# A minibinder against the helical face of RaiA

The binder covers a helical surface of RaiA, the ribosome-associated translation inhibitor of a Chlorobiota bacterium, where aliphatic side chains lie among charged and polar ones. All structures and binding effects here are computed, and experiments might show otherwise.

Target sequence: MKFTITARHFKAWLELQDTLELKAIQFSKAHPHVTSTEVVLSEEHNKEVEFIVHVNHHVLNSKDSGHDFDKAIHAATDKMMAQLRKLREKQSDYRRM

Starting binder, 91 residues: LEELINRNLARLRALLKIMGRYDVKIQAAHDELEKGVRSGDSRRARRAAAIILFNGGDIAEHSEPYDAVMDAAMKLIRLLYEQRAREARAQ

Predicted complex (target, then binder):
């Protein structure tokens, strides 16, 4: 799985990068066909996190913000996990063989 | 604070054992996570957490327990930061 972090107008520190990598692992475990996870970070007004996850022919995204990146990450992660779980459930319903 | 750390370490271990994933590698990573959290070494703790999360289960087989493993690991990371913040205020 490909993993990319883009930090707009600042440099993401190592601990933030490690946290985001753990989330990418979580996403890849949620669906077996995750091919890439891109993270876009912004701190212009609030701390903002956007996850862009490619799963076969689907592109899923989630976005949220907060006073710190931990809160933004948590909220955006919950949104992404819900999408990945729904997509996985369709596959588990004995799919179109 | 230390009580919360102990609770989440024990919860994580118990969850991994229920999932049948508490082998030698995961046990070593759990020990490393504890050491990192108690010493305030965030890189050590996150590296250990990554090992646990990558090797500690398959969401397709055990989705609910894996969510709980993720939750416990992230709470330990948050408690590490809270402990560091408390020590900074005490100066």
């Amino acid at each position: 799985m490909k993993f990319t972090i883009t930090a707009r107008h600042f440099k993401a520190w190592l601990e933030l990068q490690d946290t985001l990598e753990l989330k990418a692992i979580q996403f890849s475990k949620a669906h077996p066909h995750v091919t890439s996870t891109e993270v876009v970070l912004s701190e212009e007004h609030n701390k903002e996190v956007e996850f862009i996850v490619h799963v076969n022919h689907h592109v899923l995204n989630s976005k949220d913000s907060g006073h710190d990146f931990d809160k933004a990450i948590h909220a955006a992660t919950d949104k992404m996990m819900a999408q990945l779980r729904k997509l996985r459930e369709k596959q588990s319903d004995y799919r179109r063989m | 604070l230390e009580e919360l750390i102990n609770r989440n370490l024990a919860r994580l271990r118990a969850l991994l054992k229920i999932m049948g994933r508490y082998d030698v590698k995961i046990q070593a990573a759990h020990d490393e996570l504890e050491k990192g959290v108690r010493s305030g070494d965030s890189r050590r703790a996150r590296r250990a957490a990554a090992i646990i999360l990558f090797n500690g289960g398959d969401i397709a087989e055990h989705s609910e327990p894996y969510d709980a493993v993720m939750d416990a690991a992230m709470k330990l990371i948050r408690l590490l930061y809270e402990q560091r913040a408390r020590e900074a205020r005490a100066q």

Each step makes substitutions in the best binder so far, the incumbent, and only predicted improvements are carried forward.

## The binder's helices and connecting loop

Step 1, Tyr66 to His in helix 4: predicted binding deteriorates versus the starting design. Neither binder can be placed reliably on RaiA, so contacts cannot explain why the smaller, more polar ring fares worse.

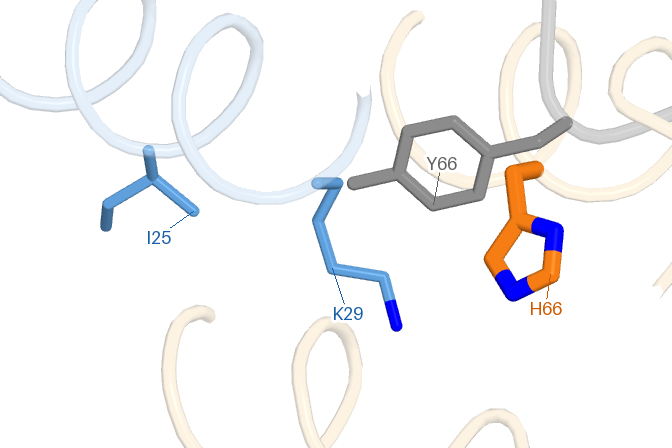
Tyr66 to His beside target Ile25 and Lys29, with the old side chain gray, the new one orange and target residues blue. The close-ups each come from a single predicted structure, whose polar contacts are dashed; some don't hold up in repeat predictions, and the text doesn't count them.

Step 2 combines Leu16 to Ile in helix 1 with Leu53 to Ala in helix 3, and the computed effect on binding is negative. One moves a branch point and the other removes hydrophobic bulk, but their contributions cannot be separated, and the pose remains uncertain.

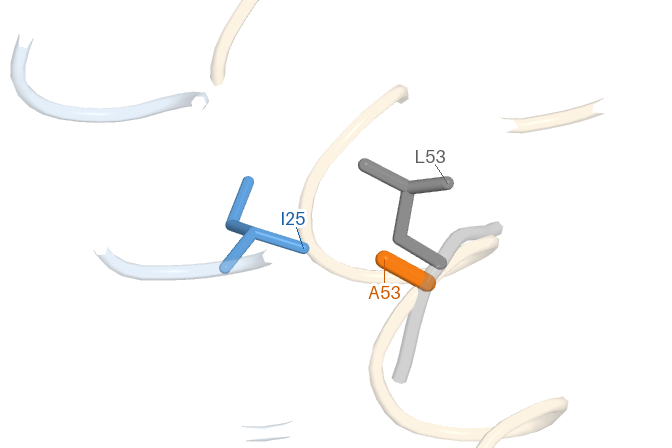
Leu53 to Ala near target Ile25, with the old binder laid onto the new pose.

In step 3, the modelled effect of Arg84 to Glu is detrimental. This reverses a charge on helix 4, with no dependable contacts to account for the loss.

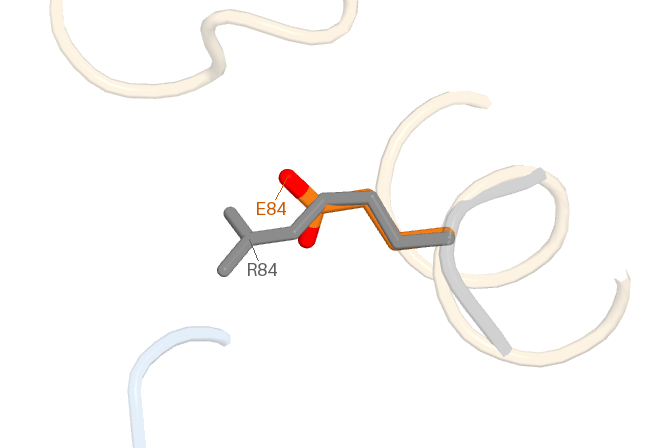
Arg84 to Glu, with the old binder superposed on the new pose.

With Tyr81 to Leu in step 4, the binder likely ranks below the incumbent. Helix 4 gives up an aromatic ring and a hydroxyl, and the binding mode is still unresolved.

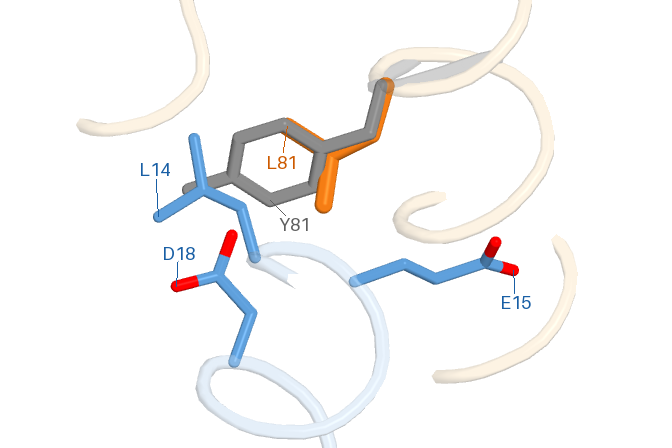
Tyr81 to Leu near target Leu14, Glu15 and Asp18, with the old binder laid onto the new pose.

According to the model, step 5, Leu53 to Ala with Ile59 to Val, likely diminishes binding. Both trim hydrophobic side chains, in helix 3 and the following loop respectively, but no trustworthy pose shows which matters.

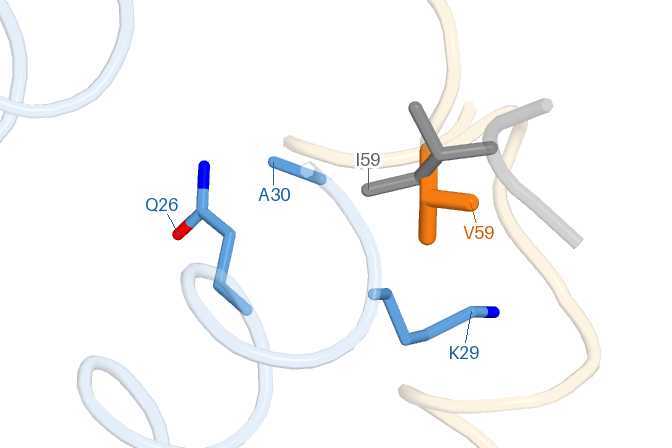
Ile59 to Val beside target Gln26, Lys29 and Ala30.

Step 6, Arg43 to Gln in helix 3 with Arg84 to Lys in helix 4: predicted binding holds roughly steady. Removing one positive charge while conserving the other leaves the placement unsettled, and the starting design remains the incumbent.

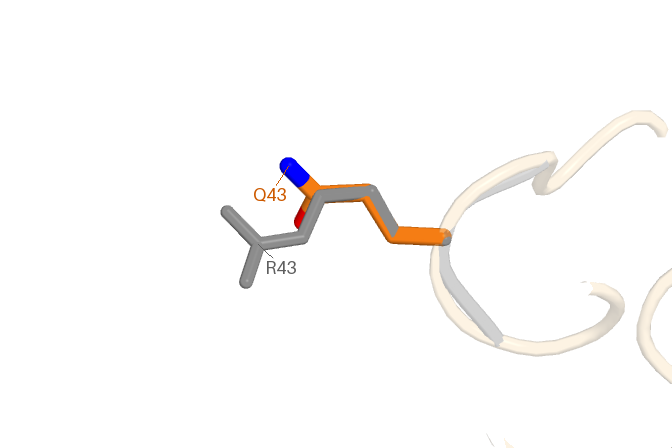
Arg43 to Gln, with the old binder superposed on the new pose.

Step 7 pairs Gly57 to Pro in the loop with Asp67 to Gly in helix 4, and the predicted effect is positive. A defined pose emerges, in which Pro57 makes a backbone hydrogen bond with target Lys29 and Gly67 has no persistent target contact. Proline restricts backbone rotation and may hold the loop in a suitable shape. Both substitutions are kept.

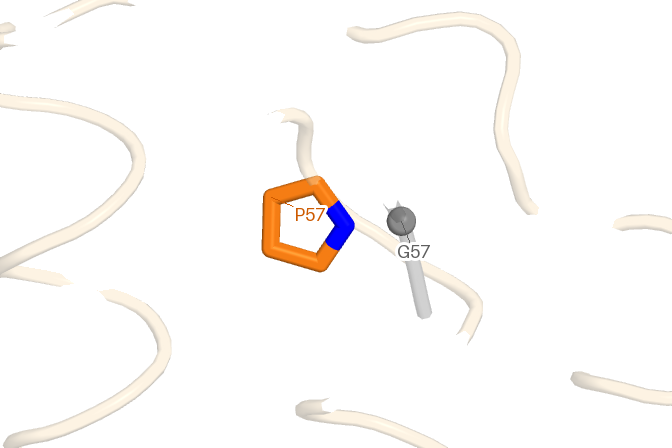
Gly57 to Pro in close-up.

## Helices 3 and 4 along the target surface

In step 8, the computed effect of Met74 to Glu is strongly detrimental. Met74, in helix 4, rests against target Lys23, whereas the variant has no reliable pose. Although glutamate could in principle pair with lysine, the site seems to prefer nonpolar packing, perhaps along the lysine's hydrocarbon stem.

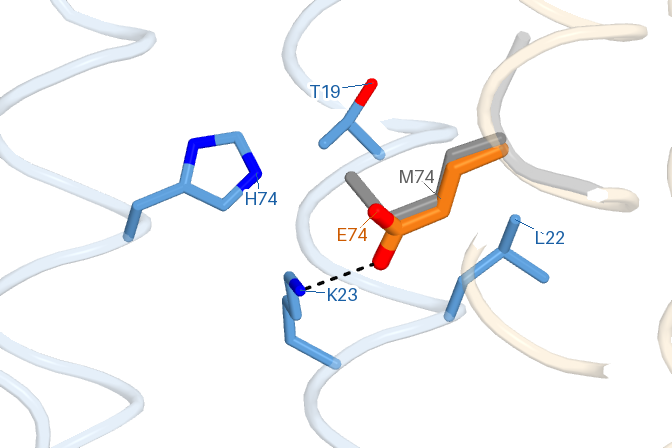
Met74 to Glu among target Thr19, Leu22, Lys23 and His74.

With Pro57 to Gly and Ala72 to Val in step 9, the binder likely ranks far below the incumbent. The defined pose, with its loop hydrogen bond to target Lys29, is lost. Ala72 has no steady target partner, so renewed loop flexibility is a plausible cause, though valine might also disturb helix 4.

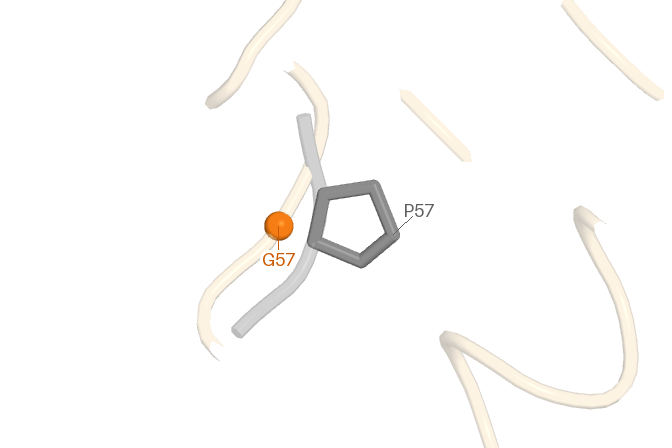
Pro57 to Gly in close-up.

The model suggests that step 10, Ala50 to Trp with Phe54 to Val, greatly diminishes binding. In the incumbent, both helix 3 residues lie against target Ile25, and Phe54 makes a backbone hydrogen bond with target Lys29. The variant cannot be placed with confidence. Tryptophan may crowd this patch, or valine may leave it poorly covered.

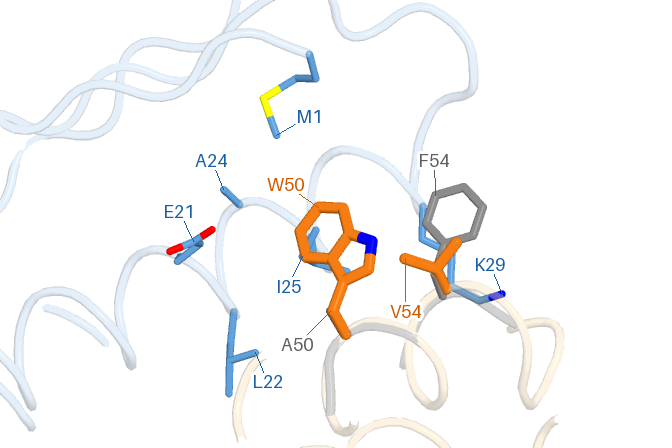
Ala50 to Trp and Phe54 to Val, laid onto the earlier pose near target Glu21, Leu22, Ile25 and Lys29.

Step 11, Leu53 to Tyr with Phe54 to Met: predicted binding deteriorates sharply. The original pair covers target Leu22 and Ile25, and the new pair yields no clear pose. Both replacements are largely hydrophobic, which suggests that shape matters here too.

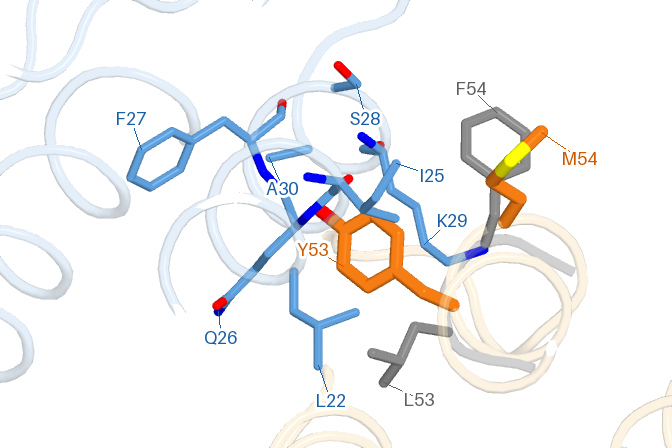
Leu53 to Tyr and Phe54 to Met, laid onto the earlier pose near target Leu22, Ile25, Gln26 and Lys29.

Step 12 joins Arg78 to Pro with Tyr81 to His, and the modelled effect is strongly negative. Arg78 forms salt bridges with target Glu15 and Asp70, while Tyr81 lies over target Leu14, Glu15 and Asp18 and hydrogen-bonds to Asp18. The variant's placement is uncertain. Proline removes the charge and may kink helix 4, and histidine lacks tyrosine's reach, so either could be responsible.

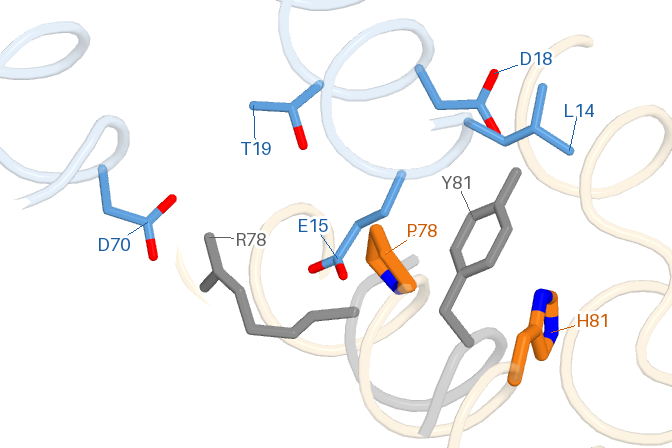
Arg78 to Pro and Tyr81 to His, laid onto the earlier pose near target Leu14, Glu15, Asp18 and Asp70.

## The target patch from Leu22 to Lys29

In step 13, the predicted effect of Asn55 to Gln with Tyr66 to Thr is highly unfavorable. Asn55, in helix 3, only grazes target Lys29, whereas Tyr66 packs against target Gln26 and Lys29. The variant has no dependable pose. Losing the broad ring for a short, branched side chain is the likelier cause, although it is not tested alone.

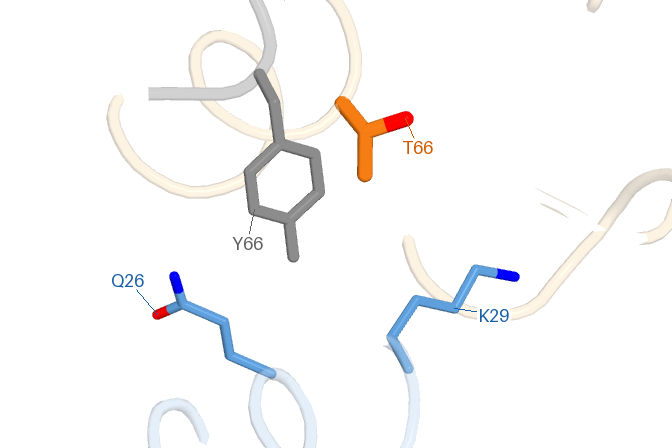
Tyr66 to Thr beside target Gln26 and Lys29.

With Gly67 to Asp in step 14, the binder likely ranks above the incumbent, and replaces it. Glycine has no lasting target contact and aspartate merely brushes target Gln26, so the gain may come from a steadier helix 4. The design now differs from the start only by Pro57, which isolates proline as the useful substitution of step 7.

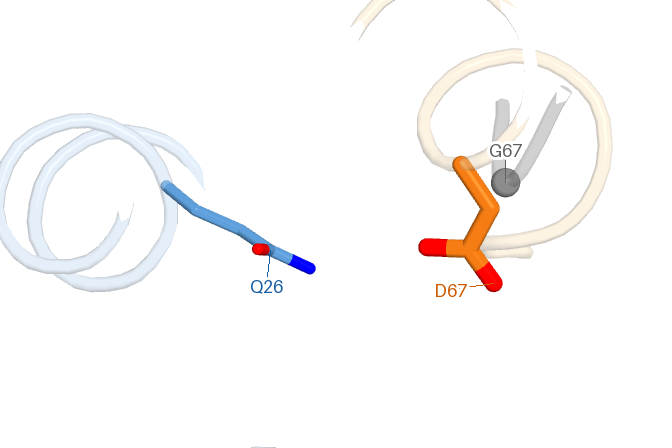
Gly67 to Asp beside target Gln26.

By the model's account, step 15, Leu53 to Ile with His62 to Asp, likely enhances binding. Ile53 keeps leucine's contact with target Leu22 and also reaches target Ile25. In the loop, Asp62 gives up histidine's marginal contact with target Arg85. Elsewhere, binder Met74 gains packing against Leu22, while binder Ala50, Met70 and Arg78 lose theirs against target Ile25, Leu22 and Glu15 respectively. Isoleucine's branching may suit the aliphatic patch better, but the substitutions are tested, and kept, together.

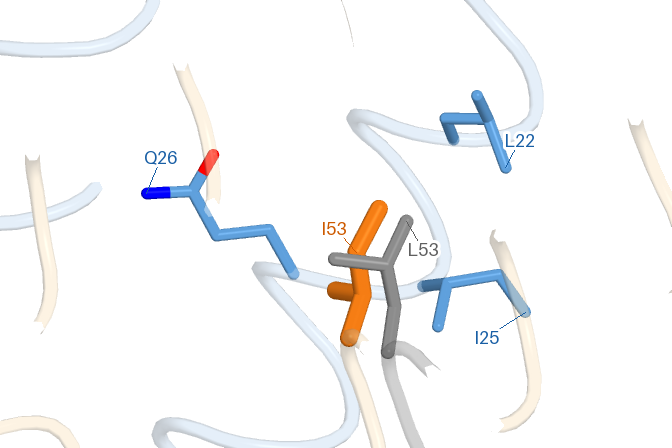
Leu53 to Ile beside target Leu22, Ile25 and Gln26.

Step 16, Ile53 to Leu with Arg78 to Thr: computed binding deteriorates greatly. Leu53 retains target Leu22 but loses Ile25, and the earlier packing of binder Ala50 and Met70 returns. Thr78 packs against and hydrogen-bonds to target Glu15, but the salt bridge to target Asp70 disappears. The new contacts apparently fail to compensate for losing the isoleucine, the arginine or both.

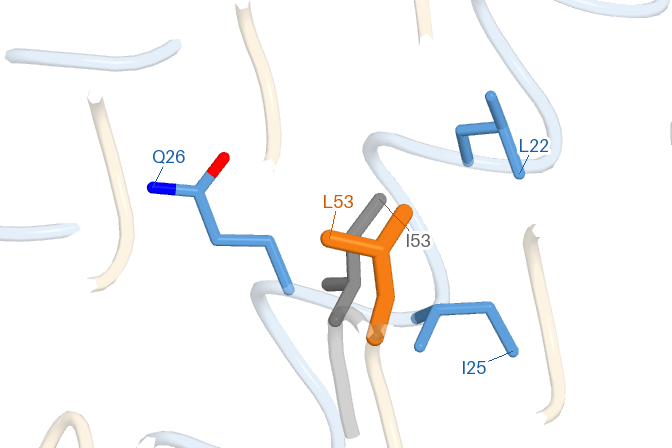
Ile53 to Leu beside target Leu22, Ile25 and Gln26.

In step 17, the predicted effect of Asp58 to Glu is positive, and the substitution is kept. This loop residue only skims target Lys29 in either form, so contacts do not explain the gain. The longer side chain may position its negative charge more favorably.

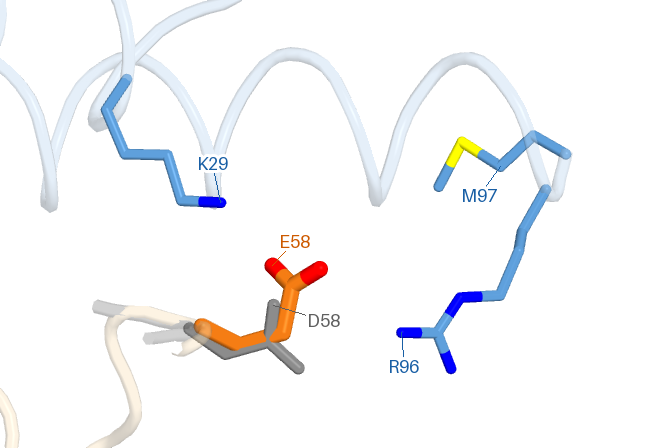
Asp58 to Glu with target Lys29, Arg96 and Met97.

## The interface as a whole

The best design is that of step 17, which carries Leu53 to Ile, Gly57 to Pro, Asp58 to Glu and His62 to Asp. It is predicted to bind far better than the start, with a confidently modelled interface.

Final sequence: LEELINRNLARLRALLKIMGRYDVKIQAAHDELEKGVRSGDSRRARRAAAIIIFNGPEIAEDSEPYDAVMDAAMKLIRLLYEQRAREARAQ

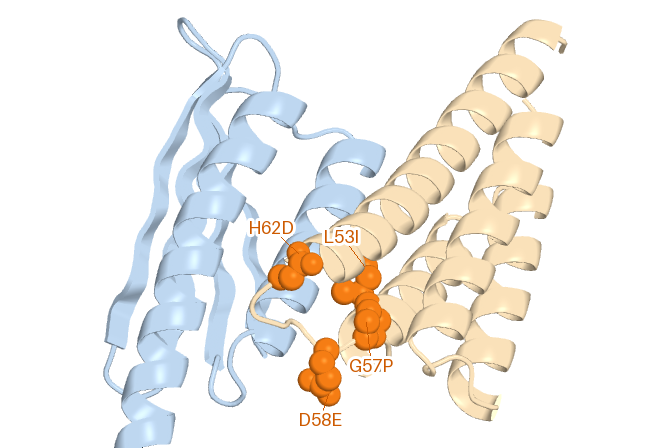
The final complex, with the target pale blue, the binder pale orange and side chains that differ from the start as orange spheres.

The predictions favor a hydrophobic center over target Leu22 and Ile25, formed by the binder's small Ala49, branched Ile53, aromatic Phe54 and flexible Met74, the last also reaching target Thr19 and Lys23. On the acidic flank, binder Arg46 forms salt bridges with target Asp18 and Glu21, although it is never varied, and Tyr81 supplies a ring for packing and a hydrogen bond to Asp18. Arginine at binder position 78 may be worth retaining, though its salt bridge is not among the final design's main contacts.

Around target Gln26 and Lys29, the model prefers a loop restrained by Pro57, with glutamate at 58 and sizeable packing side chains from binder Ile59, Tyr66 and Met70. It disfavors a negative charge at binder position 74, glycine at 67 and the smaller replacements tried for Tyr66 and Tyr81. Paired substitutions also argue, less directly, against bulk at 50, alanine or tyrosine at 53, loss of the ring at 54 and proline at 78.